# Antibody Fv substitutions against ribosome hibernation promoting factor

The target was ribosome hibernation promoting factor from Cellvibrionales, possibly a single domain of it.

Target sequence: MQINITGHHVEITDAIRDAVNAKMEKIQQQFPDVASIHVIATVEKHEQIAEASTHYLGQDVSAKAKAGDLYQAINEMTSKLTSLMKRQKEKVKSHSHEKPLAVEEIATETEIEIEQD

Starting Fv, numbered sequentially along each chain: VH: DVQLQESGPSLVKPSQTLSLTCSVTGDSVTSGSWSWIRKFPGNRLEYMGYVFSTAFPHYNPSLKSRISITRDTSKNQYYLDLNSVTTEDTATYYCANNPYDYWGQGTLVTVSA VL: DIVLTQSPATLSVTPGNSVSLSCRASQSIVKVLHWYQQKSHESPRLLIKFASESLSGIPSRFSGSGSGTDFTLSINSVETEDFGMYFCQQTFTGTSTFGGGTKLEIK

Here is the predicted structure of the unmutated complex.
Amino acid sequence: MQINITGHHVEITDAIRDAVNAKMEKIQQQFPDVASIHVIATVEKHEQIAEASTHYLGQDVSAKAKAGDLYQAINEMTSKLTSLMKRQKEKVKSHSHEKPLAVEEIATETEIEIEQD
Amino acid sequence: DVQLQESGPSLVKPSQTLSLTCSVTGDSVTSGSWSWIRKFPGNRLEYMGYVFSTAFPHYNPSLKSRISITRDTSKNQYYLDLNSVTTEDTATYYCANNPYDYWGQGTLVTVSA
Amino acid sequence: DIVLTQSPATLSVTPGNSVSLSCRASQSIVKVLHWYQQKSHESPRLLIKFASESLSGIPSRFSGSGSGTDFTLSINSVETEDFGMYFCQQTFTGTSTFGGGTKLEIK
Repeated sequence: MQINITGHHVEITDAIRDAVNAKMEKIQQQFPDVASIHVIATVEKHEQIAEASTHYLGQDVSAKAKAGDLYQAINEMTSKLTSLMKRQKEKVKSHSHEKPLAVEEIATETEIEIEQD
Repeated sequence: DVQLQESGPSLVKPSQTLSLTCSVTGDSVTSGSWSWIRKFPGNRLEYMGYVFSTAFPHYNPSLKSRISITRDTSKNQYYLDLNSVTTEDTATYYCANNPYDYWGQGTLVTVSA
Repeated sequence: DIVLTQSPATLSVTPGNSVSLSCRASQSIVKVLHWYQQKSHESPRLLIKFASESLSGIPSRFSGSGSGTDFTLSINSVETEDFGMYFCQQTFTGTSTFGGGTKLEIK
């Protein structure tokens, strides 16, 4: 799995890179069909932002989190990304009858939090 | 509803760059992924590439040396540049969201001397 | 890359009859396969996503099935507006690919 990390108004230090890589490697272990993840770390006046995007099982999935601390933002973004990827995995690899993922927001979604709308 | 519309030249000479614009209404280009797809004479469809909501592009490896997909969030548009075209690039070009629920109407581009 | 092979290349049918269109993948794509209709001078229209998910606004006579490598689009009681091209697409990998298409024509 390839991990691309970009910084906006922040230098991607070895510490940031190691933190992102550790989180994304756990994602790969749980979702082995993922080929690459693109991560953006942004530092702005009042907040630090982590965002990730990937293509997983036919769906473009992205998650974004803001926090006062970049490592916390990375953790929260990773939790959101994991939740979205779990939903996509269930949708594609499950034959469950109890919930056909007829949640239309997910179908348009897309999305869920990525943006859907 | 989301609408996409391609615009650009219908005729391009060999060795030139083909440049197309997709105008998006009803959604933001920052809220999803946006693709370029083309259909050759003979009905063969080819995925060309897309740009993620993070602006990071993904390209078909067969086009990687010639293709660029970018966007302008203030105009709510995204773009295709295909360099060094030949007559084999003659096709109808479509913009589409990803996954492909919405497609533009398509624009025929002919590459001819 | 993943090759999608559609068969038959052309399918002639009398309106009112039912047909099945085949799409075979060169490797497993689980259920990450989508079906499109394209009529002359129109853009592709998504009929079925993820092998079998129906879509709002698509007639119920269209249905999809399959997983892994073998997929089928079924059209029950074909109508005259159904004639045209049908394509399958995989998006299992980031480099999506399309099948060569099946032309559905009046017999």

All structures were modelled, and every gain or loss in binding was calculated rather than measured.

## Trial 1

Heavy N98R increased predicted affinity. In CDR-H3, the asparagine had hydrogen-bonded to D60 on a target strand. Arginine formed a salt bridge with D60 and also hydrogen-bonded to target H55, as its long, positively charged side chain allows. The Fv moved, and heavy S33 and Y50 lost their packing against D60, but the new polar interactions apparently outweighed this. The variant became the current lead.

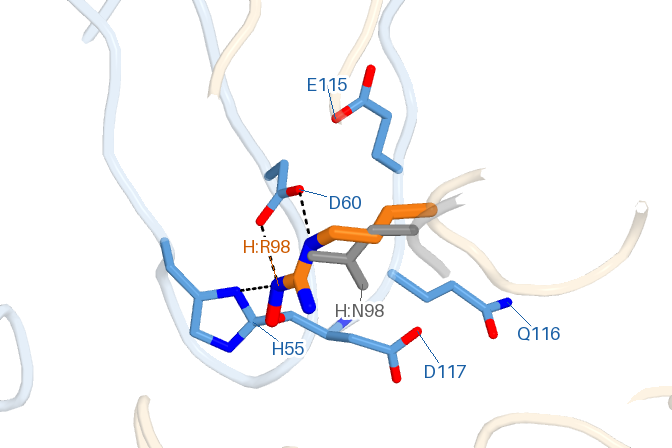
Heavy N98R near target H55 and D60, with the old side chain in gray, the new one in orange and target residues in blue. Only one of the repeated predictions is pictured each time, with dashes for its possible hydrogen bonds; a bond that most other predictions lack is treated as absent in the text.

## Trial 2

Heavy P99T was strongly disfavored by the calculation. Neither residue made a lasting contact with the target, yet the binding orientation changed. Heavy F56 gained target I40, while heavy F52 left target T54 and the hydrogen bonds from heavy S33 to target D60 and heavy T54 to target S53 disappeared. Proline restricts the backbone, so it may have held CDR-H3 in a useful shape beside R98.

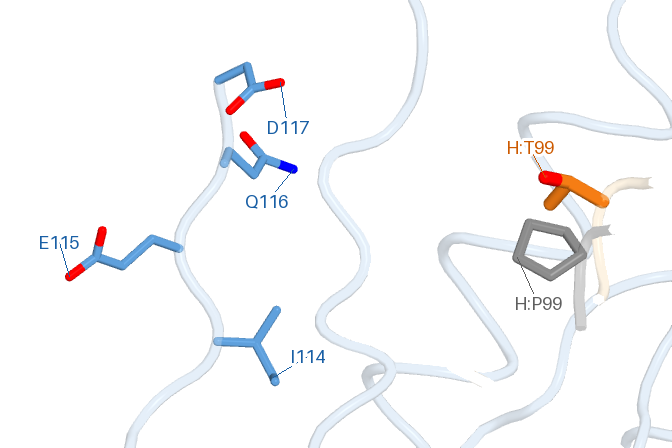
Heavy P99T with target I114, E115, Q116 and D117.

## Trial 3

With heavy G32S/S33F, predicted affinity decreased sharply. No reliable complex was obtained. In the current lead, G32 of CDR-H1 had no persistent target contact, while S33 hydrogen-bonded to target D60. Phenylalanine cannot make that bond and would put a large ring beside the carboxylate, although losing the flexibility of glycine could also have mattered.

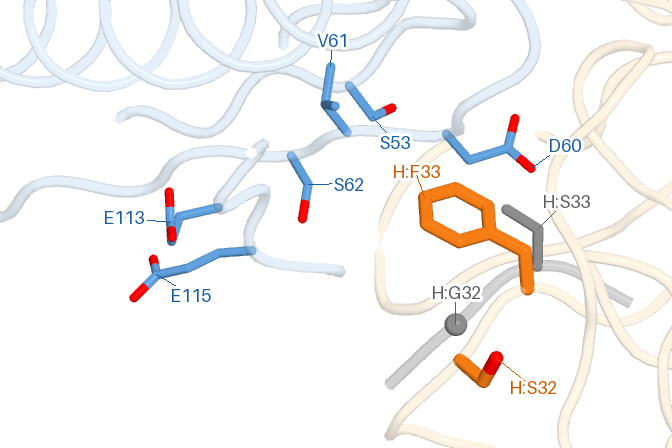
Heavy G32S/S33F near target S53, D60, V61 and S62.

## Trial 4

The calculation strongly disfavored light F50H/S52T. The Fv could not be placed on the target with confidence. In CDR-L2, F50 had rested against target G58 in a loop and K91 and V92 in a helix, whereas S52 had no regular contact. A smaller, more polar ring may have suited this largely nonpolar surface less well, but the two substitutions were not separated.

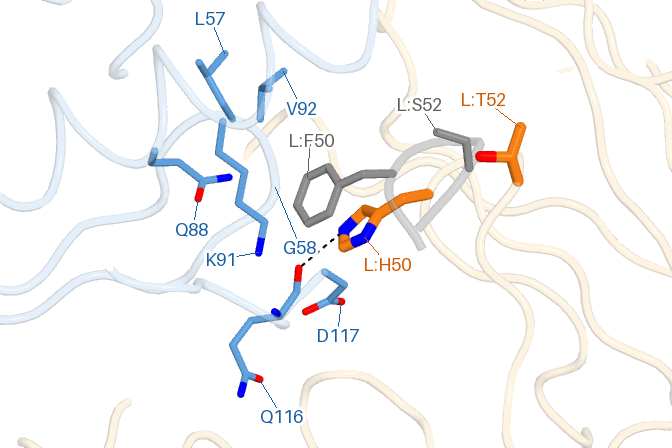
Light F50H/S52T near target G58, K91 and V92.

## Trial 5

Heavy Y100F with light E53Q was favored by the calculation. Heavy position 100, in CDR-H3, had no stable target contact with or without its hydroxyl. In CDR-L2, light E53 had formed a salt bridge with target K91, which the neutral glutamine only grazed. As the Fv repositioned, light F50 also lost K91, and heavy T54 lost its contact with target E51 and its hydrogen bond to target S53.

These losses did not explain the gain, though they showed that the salt bridge was dispensable in this combination. Both substitutions joined N98R in the current lead.

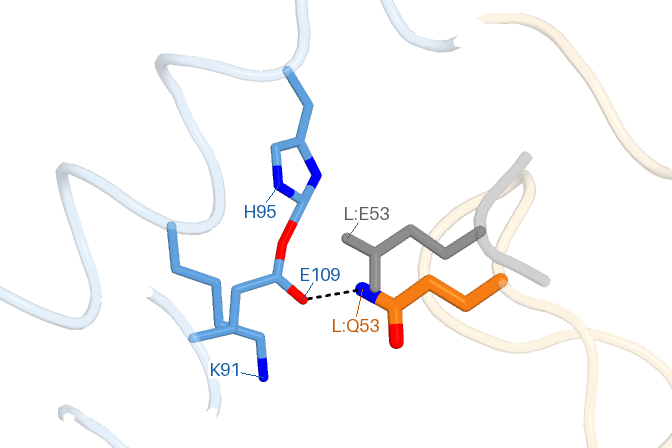
Light E53Q with target K91, H95 and E109.

## Trial 6

Heavy R98G caused a large decrease in predicted affinity. Removing the side chain eliminated both the salt bridge to target D60 and the hydrogen bond to target H55. In the rearranged complex, heavy Y50 hydrogen-bonded to D60 and heavy F52 reached target V61. However, heavy F52 lost target T54, heavy F56 lost target N4 and light V30 lost target V92. This single substitution suggested that R98 anchored the interface, and that a neutral hydrogen bond to D60 could not stand in for it.

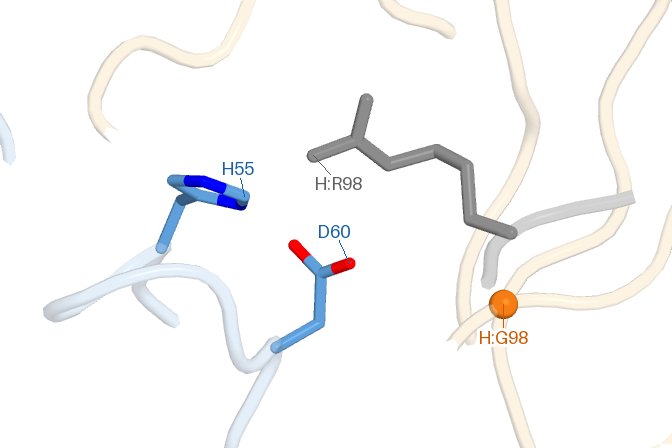
Heavy R98G with target H55 and D60.

## Trial 7

Predicted affinity fell steeply with heavy R98Y and light K31Y. The model gave no dependable binding arrangement. Light K31, in CDR-L1, had only brushed target V92, whereas heavy R98 had bonded to target H55 and D60. Tyrosine offers a hydroxyl but no positive charge, so the missing salt bridge was a likely cause, though the light substitution may have contributed.

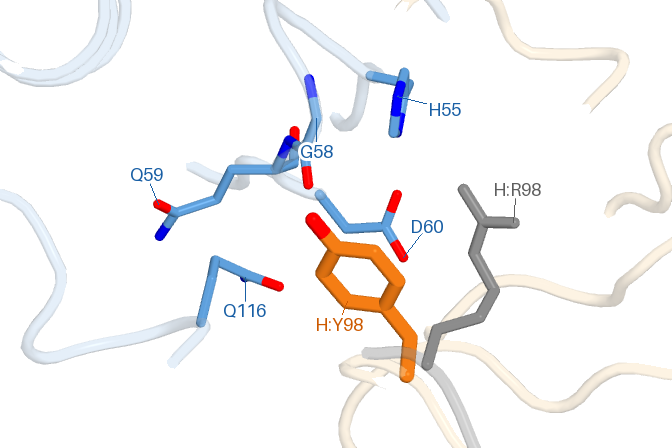
Heavy R98Y, laid onto the earlier design's pose, near target H55, G58, Q59 and D60.

## Trial 8

Heavy F52S/R98W was heavily disfavored by the calculation. Its position on the target was uncertain. F52 of CDR-H2 had covered target S53, T54 and D60, a stretch of sheet too broad for serine to span. Tryptophan at 98 supplied bulk without the charge that had paired with D60. Either loss could have been enough.

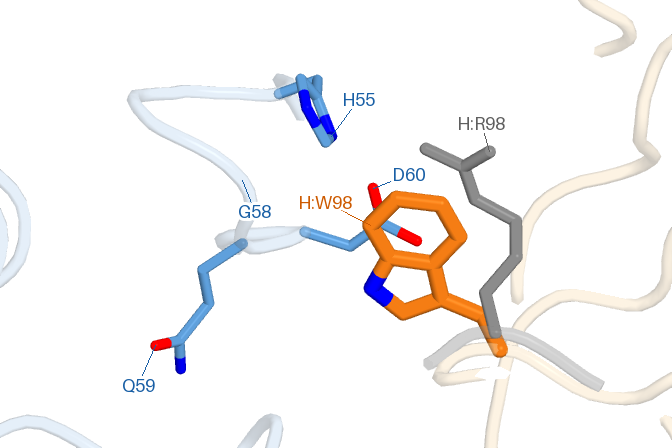
Heavy R98W, laid onto the earlier design's pose, near target H55, G58, Q59 and D60.

## Trial 9

For heavy F52Y/F56H, predicted affinity decreased greatly. No trustworthy complex emerged. Both CDR-H2 phenylalanines had lain on the target sheet, F52 over S53, T54 and D60, and F56 over N4 and H38. The replacements remained aromatic but added polar atoms, which can be costly to bury without partners. Aromatic character alone therefore seemed insufficient at one or both positions.

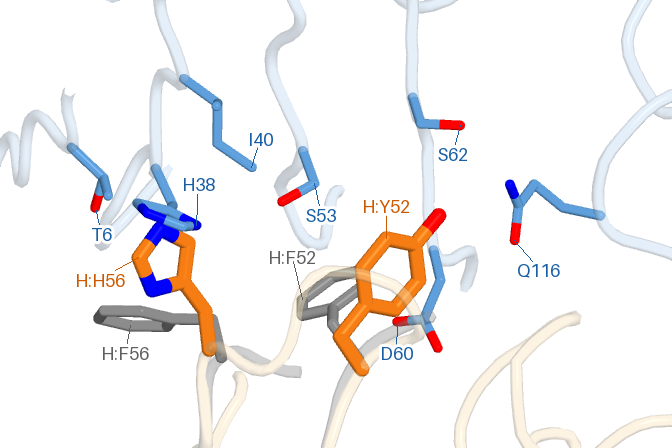
Heavy F52Y/F56H, laid onto the earlier design's pose, near target H38, I40, S53 and D60.

## Trial 10

Light G94L decreased predicted affinity. The CDR-L3 glycine had made only marginal contact with target H55, and leucine settled against it. Heavy F52 also gained target H38, while heavy T54 recovered target E51 and its hydrogen bond to target S53. The added contacts did not account for the decrease, and the current lead kept its glycine.

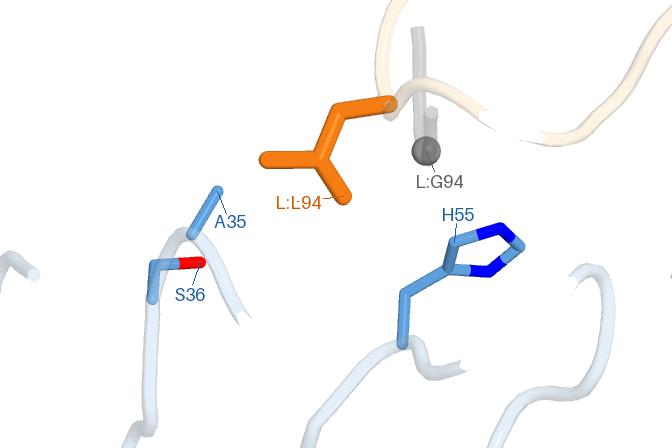
Light G94L with target A35, S36 and H55.

## Trial 11

The pairing of heavy R98K and light V30M was strongly disfavored by the calculation. Lysine preserved the bonds to target H55 and D60. In CDR-L1, methionine kept the valine's contacts with target V92 and K93 and added target L57. The Fv changed position, but these contacts offered no clear explanation. Lysine may have lacked the bonding geometry of arginine's flat guanidinium group, or the longer methionine may have displaced the light chain.

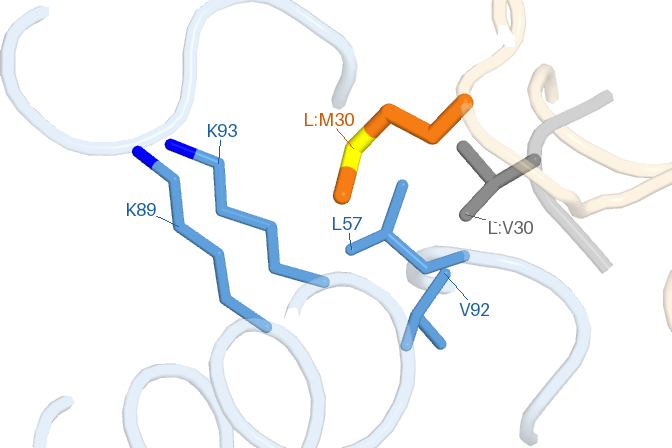
Light V30M with target L57, K89, V92 and K93.

## Trial 12

A large drop in predicted affinity followed light F50K/Q53N. F50 had contacted target G58 and V92, whereas lysine placed a positive charge close to target K91, probably causing repulsion. The shorter asparagine lost the glutamine's faint contact with K91. In the altered complex, light V30 left target K93, light V32 left target L57, and the backbone hydrogen bond with target G58 passed from light T91 to light F92.

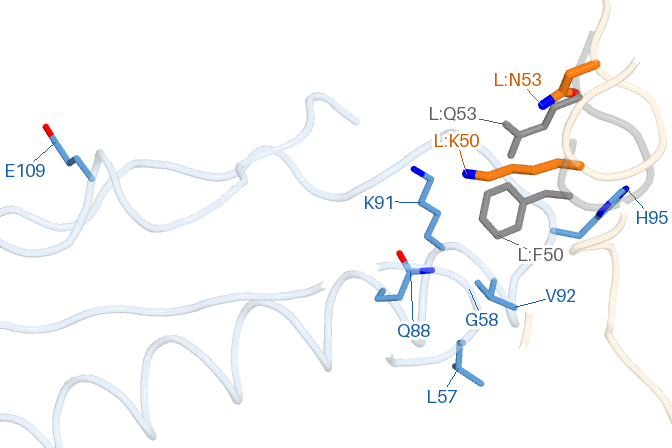
Light F50K/Q53N near target G58, K91 and V92.

## Trial 13

Heavy F52R with light F50I lowered predicted affinity substantially. The calculation did not settle on a credible complex. The pair removed one ring from target S53, T54 and D60 and another from target G58 and V92. Although arginine had suited heavy position 98, proximity to D60 did not rescue this variant, perhaps because position 52 needed a flat, nonpolar face.

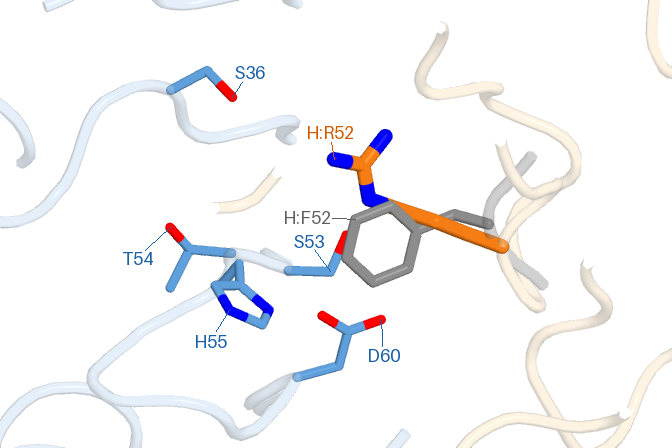
Heavy F52R near target S53, T54, H55 and D60.

## Trial 14

Light F50I/S52T was disfavored by the calculation. Isoleucine did not maintain the phenylalanine's contacts with target G58 and V92, and light position 52 remained unengaged. Heavy T54 gained target E51, evidently too little to compensate. Hydrophobicity without the ring's reach seemed inadequate. The decrease was milder than in trial 13, which also contained F50I, hinting that heavy F52R had done additional harm there.

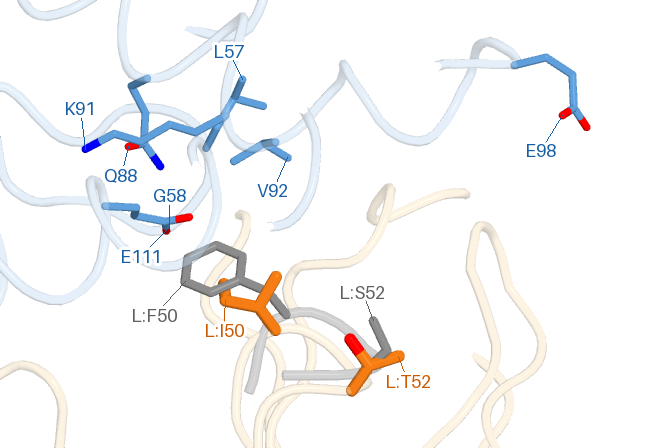
Light F50I/S52T near target G58, K91 and V92.

## Trial 15

Predicted affinity decreased with heavy F56V and light F50L. Valine kept target H38 but no longer reached target N4. Leucine gave up target G58 and V92 and only skimmed target K91. The Fv shifted, bringing heavy T54 against target E51. Both smaller side chains covered less of the target, which plausibly explained the result, though their shares could not be assigned.

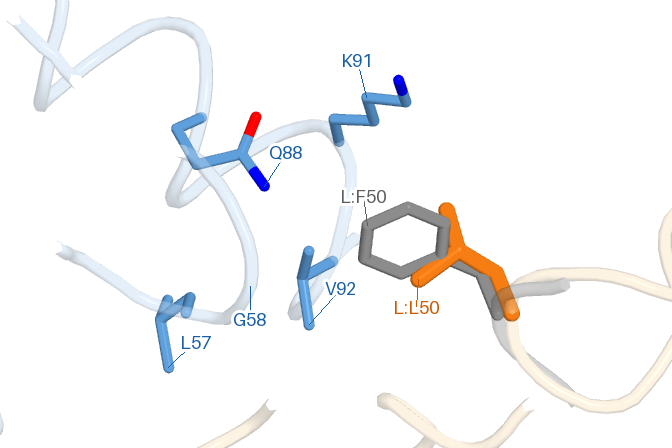
Light F50L near target G58, K91 and V92.

## Trial 16

Heavy Y50H with light G94V increased predicted affinity. In CDR-H2, tyrosine had lightly contacted target H55 and D60, and histidine kept only the weak contact with D60. Valine in CDR-L3 nestled against H55, which glycine had hardly reached. Heavy S33 regained its packing against D60, heavy F52 gained target H38 and heavy T54 gained target E51, while light F92 lost target D33.

Leucine at light 94 had also contacted H55 but was disfavored, so that contact alone could not explain the gain. The more compact valine may have fitted better, or the smaller residue at heavy 50 may have been responsible. Both substitutions were retained.

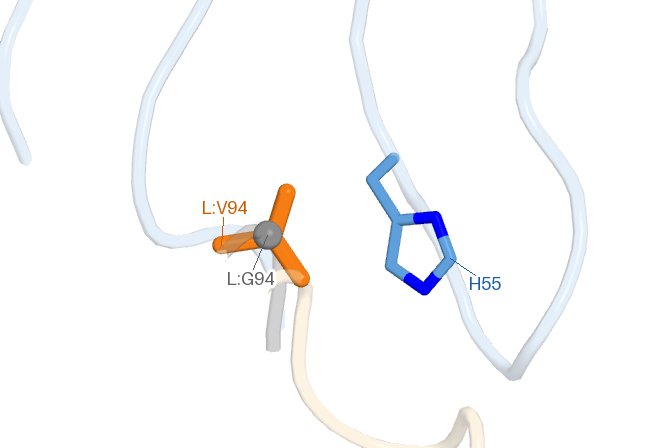
Light G94V with target H55.

## Final design and target preferences

The best design overall came from trial 16 and carried heavy Y50H/N98R/Y100F and light E53Q/G94V. Its predicted affinity was far above that of the starting Fv, and its interface was modelled with confidence.

Final sequence: VH: DVQLQESGPSLVKPSQTLSLTCSVTGDSVTSGSWSWIRKFPGNRLEYMGHVFSTAFPHYNPSLKSRISITRDTSKNQYYLDLNSVTTEDTATYYCANRPFDYWGQGTLVTVSA VL: DIVLTQSPATLSVTPGNSVSLSCRASQSIVKVLHWYQQKSHESPRLLIKFASQSLSGIPSRFSGSGSGTDFTLSINSVETEDFGMYFCQQTFTVTSTFGGGTKLEIK

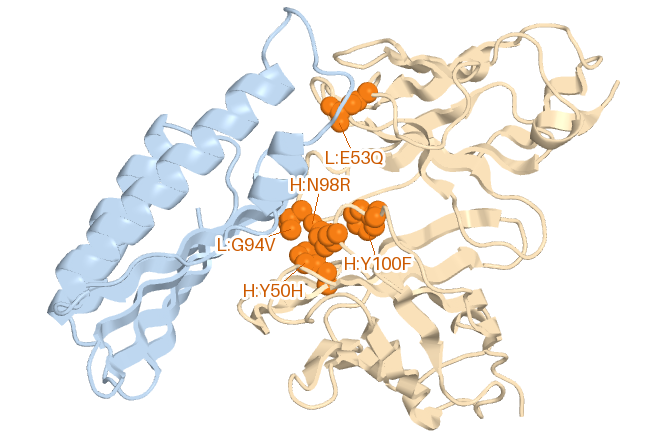
The final complex, with the target in pale blue, the binder in pale orange and side chains that differ from the start as orange spheres.

The predictions favored an interface centered on target D60 and H55, with arginine at heavy 98 bonding to both and a small hydrogen-bonding serine at heavy 33. They also favored proline at heavy 99, despite its lack of direct contact. On the surrounding target sheet, the preferred residues were phenylalanines at heavy 52 and 56, with heavy T54 hydrogen-bonding to target S53.

On the light chain, the calculations favored phenylalanine at 50 against target K91 and V92, alongside nonpolar V30 on the same helix. Light V32 and F92 covered target L57, and light T91 made backbone hydrogen bonds to target H55 and G58, although none of these three was varied. Valine at light 94 was favored together with heavy H50, and neutral glutamine at light 53 together with heavy F100.

The predictions argued against removing heavy R98, introducing leucine at light 94 on its own, placing a positive charge at light 50 beside target K91, or replacing heavy F52, heavy F56 or light F50. The evidence for those rings came entirely from paired substitutions, and additional contacts did not by themselves ensure higher predicted affinity.